Substitutions in a nanobody against a molybdopterin synthase sulfur carrier subunit

The target is the molybdopterin synthase sulfur carrier subunit from a Euryarchaeota archaeon.

Target sequence: MGEDSEYHRAIKVKLLLFGSIAEIFGRKNLEVAVEYGTTVNQLISRFHLSDKILSGIKIAVEGQIIDDLDIQLRDSSEIALMPPFSGG

Starting nanobody, numbered sequentially along the chain: EVQLVESGGGLVQAGGSLRLSCAASGFTISDALNYWYRQAPGKEREWVAAIFGSGSTTYADSVKGRFTISRDNSKNTVYLQMNSLKPEDTAVYYCNVEKLTPSGSPRAYWGQGTQVTVSS

Modelled complex:
């Protein structure tokens, strides 16, 4: 059909969007289907956010801030995208 | 049901301009992530531009400063203004929607494509 479905095993994750990131997207959360084995970095890359937005962004998986974006997503994971800790 | 229909493609000389349109039905464009992609013969489809729900935009480096994505919510239509066209811009251009509802495949919402050919 019209989808290039090599989705051998899809999982769903929930994105929680905060501050200016929520303003850019126009919403506070969304659910996204991804292929099993997708990393946090690969998921974020799908949105094609500008370098300005990505600079200083904090990412938490299941409430824990992560530095390693090569972590694989798990089904039903909650991924928070937060603007940099306000220096103000 | 979601439908996306591209138009505005054609043949243009290098340095020229074209404006592509993507008319959407079945959803409100401001409630989704809207993208333009392109695919040249024999190459993988590549991302060109994005417009977010807020109206914020992002662009691939290869088109930055030459292409502008925009939308008209009253017409439920997304546009791609292409200026200073180069032969390298020759491709089929697709609009794409990242739908947020899990019951449909988000990557399945593509238009039919519109051909842009830039002659030297």

Every structure described here, and every gain or loss in binding, is a computed estimate rather than a measurement.

What does L100I do in the nanobody's CDR3 loop?

Result: A predicted gain over the starting design. Leu100 lies against target Arg27 and Leu30, whereas Ile100 meets Leu30 and Glu31, and the nanobody shifts on the target. Isoleucine is just as hydrophobic but branches closer to the backbone, a shape that may suit the surface around Leu30. This mutant becomes the reference, the design on which further substitutions are made and judged.

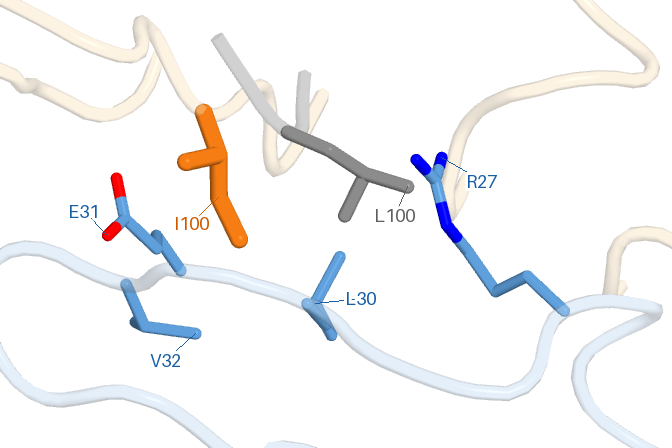
L100I beside target Arg27, Leu30, Glu31 and Val32, with the old side chain gray, the new one orange and target residues blue. Only one of the repeated predictions is pictured each time, with dashes for its possible hydrogen bonds; only those that persist from model to model count as bonds in the text.

What happens when F52Q and S54F in CDR2 join I100H and T101E in CDR3?

Result: A large predicted loss. In the reference, Phe52 sits against the hydrophobic target residues Ile24, Phe25 and Leu49, and Ser54 hydrogen bonds to the target backbone at Ile24. Thr101 has no lasting contact. The mutant cannot be placed reliably, so its contacts are unknown. Making positions 52 and 100 more polar may weaken the hydrophobic fit, but no substitution is tested alone.

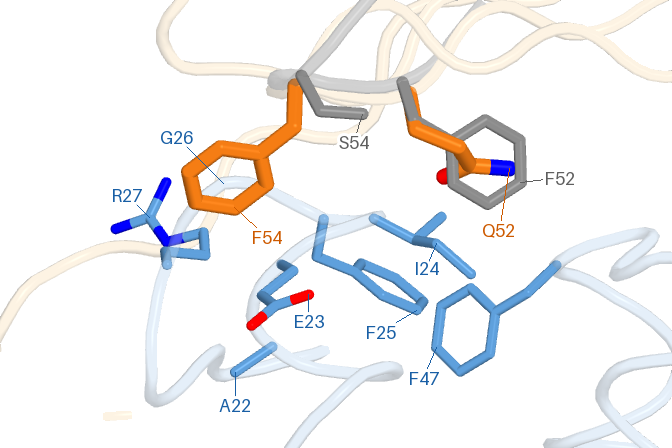
F52Q and S54F, overlaid on the reference pose, near target Ile24, Phe25 and Phe47.

How does the reference respond to F52Y, S54E, I100R and P102Y?

Result: Predicted binding is much weaker, and no dependable binding geometry emerges. The mutant puts charges where Ser54 meets target Ile24 and where Ile100 meets target Leu30, which could be costly next to nonpolar side chains. It also adds a hydroxyl to the ring at 52 and replaces Pro102, which only grazes target Lys12 and Glu31. These effects cannot be separated.

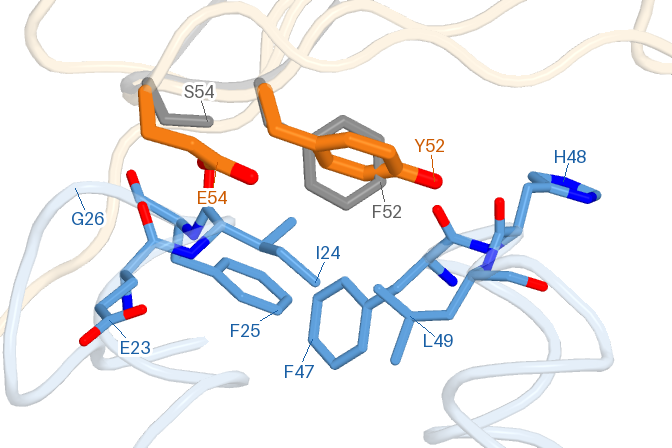
F52Y and S54E, overlaid on the reference pose, near target Glu23, Ile24, Phe25 and Leu49.

What comes of L33A in CDR1, together with S56Y and R107K?

Result: The mutant scores below the reference, and its position on the target is uncertain. Leu33 rests against target Phe25 and Phe47, rings that alanine may be too short to reach. Ser56 and Arg107 make only glancing contact, with target Ile24 and Ala33 respectively, though their replacements could also contribute.

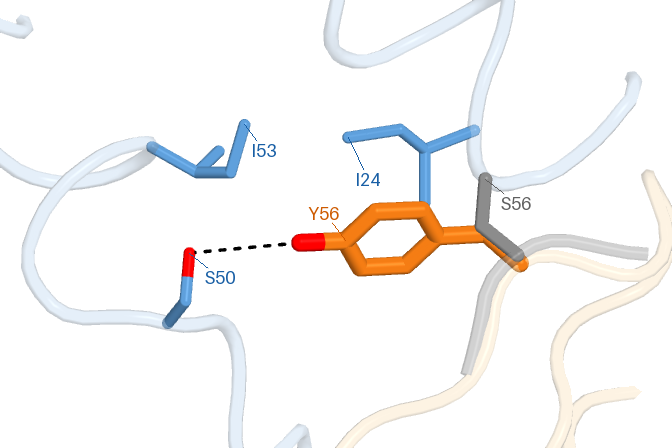
S56Y near target Ile24, Ser50 and Ile53.

What is the effect of F52W alone?

Result: Predicted binding falls sharply, with no trustworthy model of the complex. Tryptophan keeps the aromatic character of Phe52 but adds a second ring. The space among target Ile24, Phe25 and Leu49 probably cannot take that much bulk.

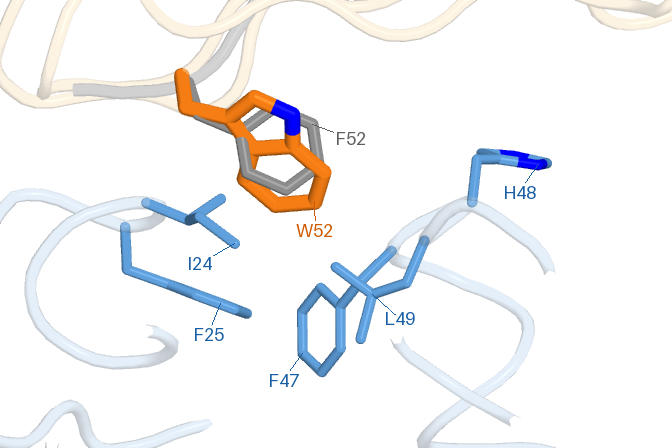
F52W among target Ile24, Phe25, Phe47, His48 and Leu49.

How do D31L, L33F, F52Q and S54K fare together?

Result: They score far below the reference, and the docking is unresolved. Asp31 in CDR1 makes a backbone hydrogen bond to target Arg27, while Leu33, Phe52 and Ser54 cover the patch around target Ile24 and Phe25. Enlarging Leu33, removing the Phe52 ring and adding a charge at 54 could each disturb that patch.

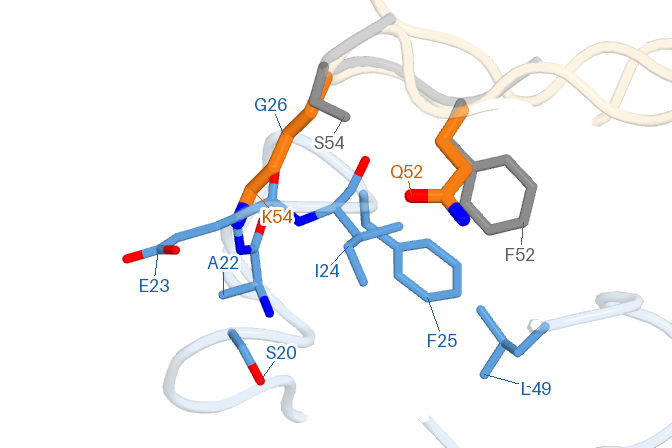
S54K and F52Q, overlaid on the reference pose, near target Glu23, Ile24, Phe25 and Leu49.

What does L33D do by itself?

Result: It brings a large predicted loss and leaves the nanobody without a clear placement. A carboxylate replaces the leucine that touches target Phe25 and Phe47. Those rings offer little to compensate a charge removed from water, so position 33 appears to need a nonpolar side chain.

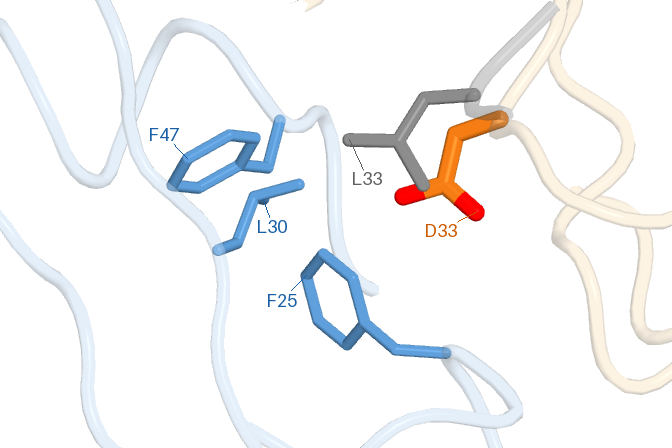
L33D, overlaid on the reference pose, near target Phe25, Leu30 and Phe47.

What follows from S56A, S103G and P106V?

Result: Predicted binding is far weaker, and the modelled arrangement is unreliable. Ser56 only brushes target Ile24, Ser103 has no steady partner, and Pro106 lies against target Lys12 and Ala33. A change in the shape of CDR3 is possible, but these contacts do not readily explain so large a drop.

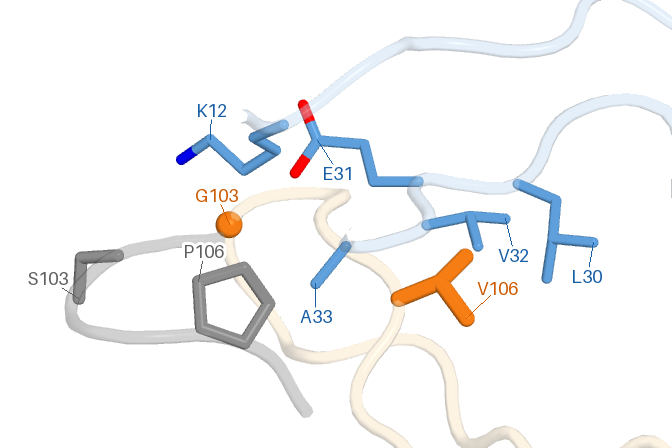
P106V and S103G, overlaid on the reference pose, near target Lys12, Glu31 and Ala33.

What about D31G, F52I, G53P and P106S in one mutant?

Result: The mutant scores well below the reference, with no settled binding mode. Gly53 forms a backbone hydrogen bond with target Phe25, and proline, which restricts the backbone and lacks an amide hydrogen, could disrupt it. The Phe52 ring and the side chains of Asp31 and Pro106 are replaced too, so the cause stays open.

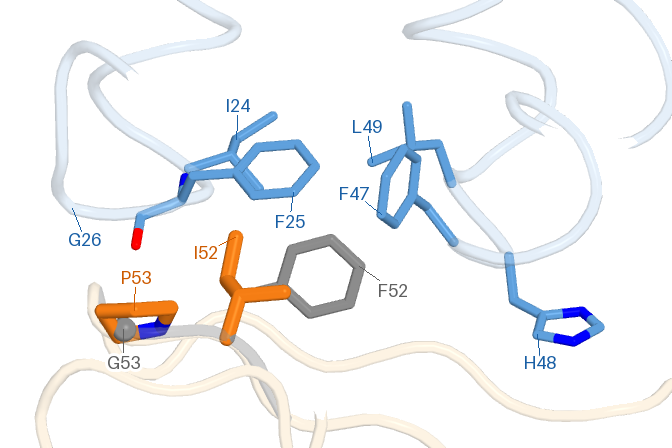
F52I and G53P, overlaid on the reference pose, near target Ile24, Phe25 and Gly26.

How does G53K behave on its own?

Result: A large predicted loss, with the complex poorly defined. Lysine introduces a long, charged side chain where Gly53 bonds to the backbone of target Phe25. Its charge may be unwelcome beside that ring and the nearby target Arg27.

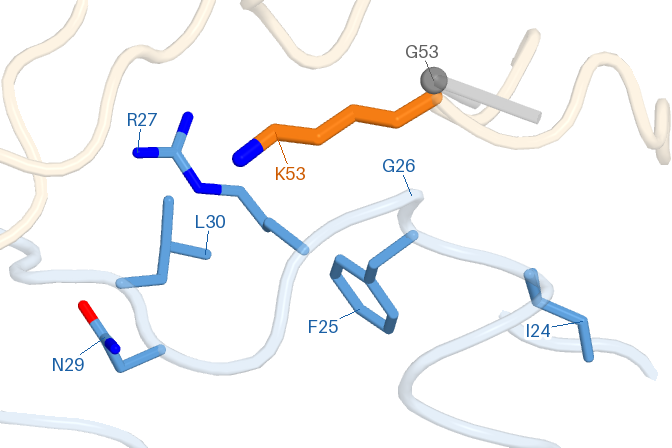
G53K, overlaid on the reference pose, near target Phe25, Gly26 and Arg27.

Where do L33Y, T101S, P102L and R107K leave the design?

Result: Predicted binding is weaker, and the mutant's orientation is in doubt. The three CDR3 positions have little or no target contact in the reference. That makes Tyr33 a plausible culprit, being larger and more polar than the leucine against target Phe25 and Phe47, although it is not isolated here.

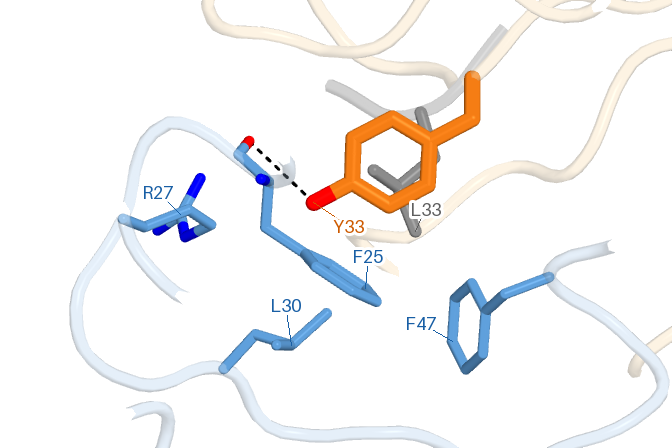
L33Y near target Phe25, Arg27, Leu30 and Phe47.

What happens with the pair L33V and P102G?

Result: The pair scores far below the reference and yields no reliable complex. Valine is hydrophobic but shorter than Leu33, and may fall short of target Phe25 and Phe47. Pro102 hardly meets the target, yet glycine there could loosen CDR3.

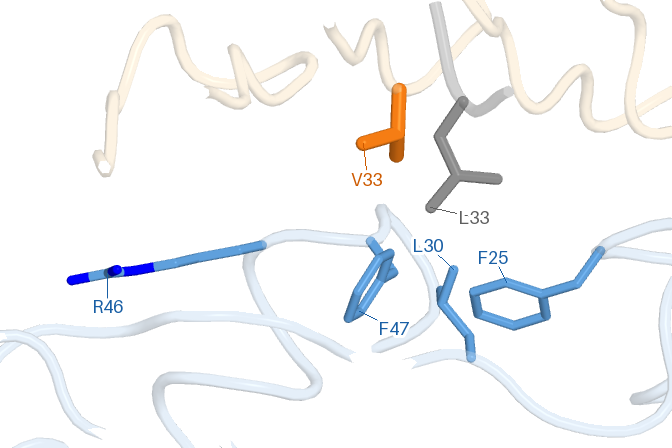
L33V near target Phe25, Leu30, Arg46 and Phe47.

What do Y35V in CDR1 and T101Y in CDR3 bring?

Result: The predicted loss is large, and the binding mode is uncertain. Tyr35 lies against target Phe47 and His48 and hydrogen bonds to the Phe47 backbone. Valine has neither the ring nor the hydroxyl for this role. That is the likelier cause, since Thr101 has no stable contact, but a bulky Tyr101 may also interfere.

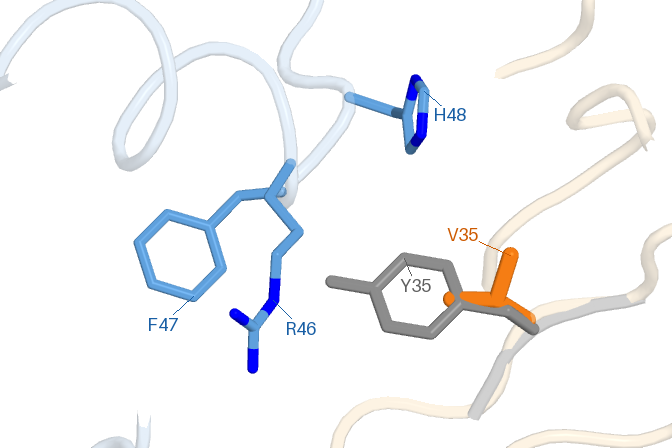
Y35V, overlaid on the reference pose, near target Arg46, Phe47 and His48.

How does the design take T58N in CDR2 and G104D in CDR3?

Result: Predicted binding is stronger. Like the threonine before it, Asn58 hydrogen bonds to the backbone of target His48 and touches Ser50. Position 104 has no steady contact before or after. Elsewhere, Phe52 loses its contact with target Phe25, and Gly53 its backbone bond to that residue, so the contacts do not explain the gain. Both substitutions pass into the reference.

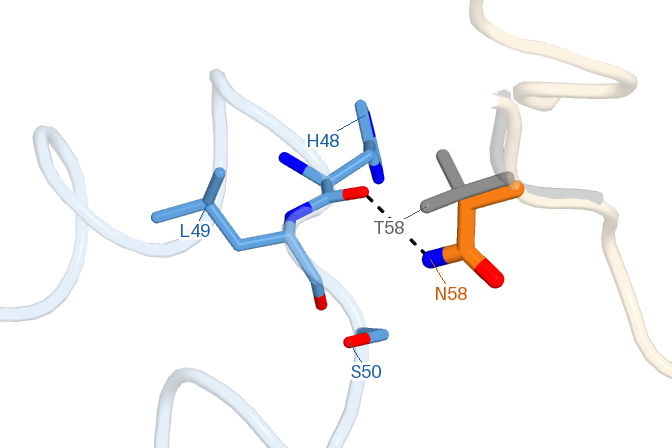
T58N beside target His48, Leu49 and Ser50.

What changes with G53V, S56L and P106A?

Result: A large predicted gain, accompanied by a shift in pose. Gly53 had only faint contact, whereas Val53 lies against target Phe25 and Gly26 and forms a backbone hydrogen bond with Ile24. Leu56 touches target Ile24, as Ser56 did, but with a nonpolar side chain. Ser54 gives up its side-chain bond to the Ile24 backbone.

In CDR3, Pro106 rested on target Ala33, while Ala106 contacts Leu30 and pairs its backbone with that of Glu31. Alanine has the amide hydrogen that proline lacks, which may help the loop align with this target strand. Asp104 now forms a salt bridge with target Arg27 and a backbone bond with Glu31, and Ser105 also hydrogen bonds to Glu31. The three substitutions share the credit and are all carried forward.

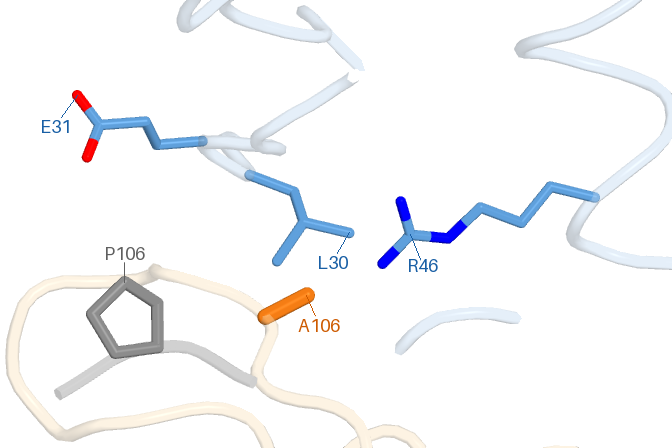
P106A near target Leu30, Glu31 and Arg46, with the previous nanobody overlaid on the new pose.

What is the effect of D31G, S54G, D104N and S105T?

Result: This mutant scores below the reference. Asn104 keeps the backbone bond with target Glu31, but the salt bridge to Arg27 becomes a neutral hydrogen bond. Thr105 loses the bond Ser105 made to target Glu31. Gly54 only skims target Glu23 and Ile24, without Ser54's backbone bond, and position 31 is out of contact either way. The weakened polar network probably accounts for the loss.

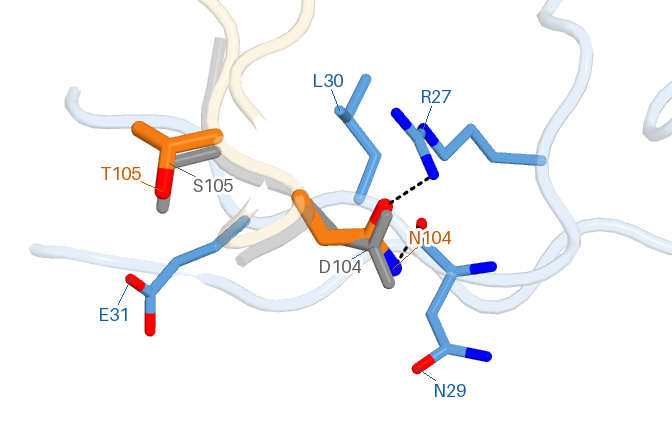
D104N and S105T near target Arg27, Asn29, Leu30 and Glu31.

How do I29V, F52Y, E98Y and A108E perform together?

Result: Predicted binding is stronger, and all four are kept. Tyr52 retains Phe52's contacts with target Ile24 and Leu49 and adds hydrogen bonding to the backbone at Phe47 and His48, presumably through its hydroxyl. The earlier mutant containing F52Y may therefore have suffered from its other substitutions or its different background. In CDR3, Tyr98 trades Glu98's salt bridge with target Arg46 for contact with Phe47. Positions 29 and 108 stay out of steady contact. Tyr52 and Tyr98 are the likely contributors, though neither is tested alone.

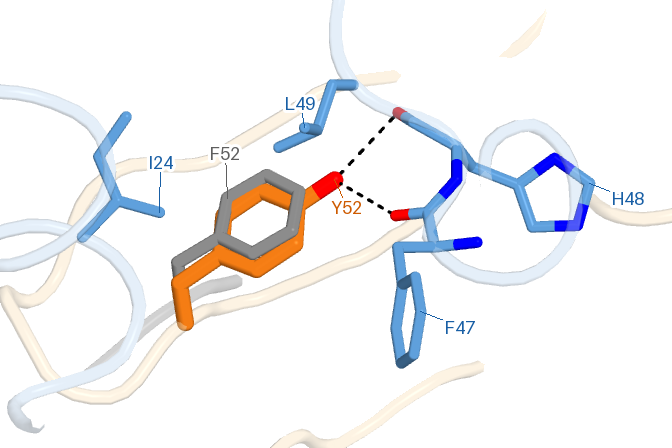
F52Y among target Ile24, Phe47, His48 and Leu49.

This last mutant is the best overall, with a confidently modelled interface and predicted binding far stronger than at the start. It carries I29V, F52Y, G53V, S56L, T58N, E98Y, L100I, G104D, P106A and A108E.

Final sequence: EVQLVESGGGLVQAGGSLRLSCAASGFTVSDALNYWYRQAPGKEREWVAAIYVSGLTNYADSVKGRFTISRDNSKNTVYLQMNSLKPEDTAVYYCNVYKITPSDSAREYWGQGTQVTVSS

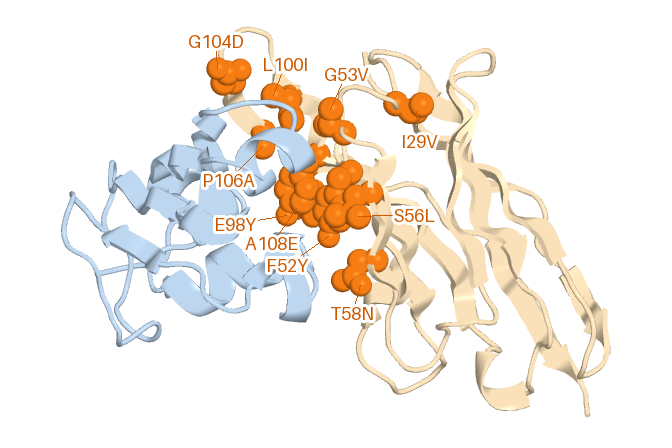
The final complex, with the target pale blue, the nanobody pale orange and the side chains that differ from the start as orange spheres.

What does this target want from a binder?

The predictions favor closely fitted nonpolar cover for target Ile24, Phe25, Phe47 and Leu49, supplied by nanobody Leu33, Tyr52, Val53, Leu56 and Tyr98. Around it they favor hydrogen bonding partners: Ser54 for the target backbone at Ile24, and Tyr35, Tyr52 and Asn58 for the backbone at Phe47 and His48. Framework Tyr37 and Trp47 also hold target His48.

Along the target strand, they favor nanobody Ile100 against Leu30, an acidic residue at 104 for Arg27, and small Ser105 and Ala106 to hydrogen bond with Glu31. Most of these preferences come from combined substitutions.

The clearest things to avoid, each a large predicted loss alone, are aspartate at nanobody position 33, tryptophan at 52 and lysine at 53. Every mutant that replaces Leu33, Tyr35 or Ser54 also scores below its reference, so the predictions favor leaving those in place.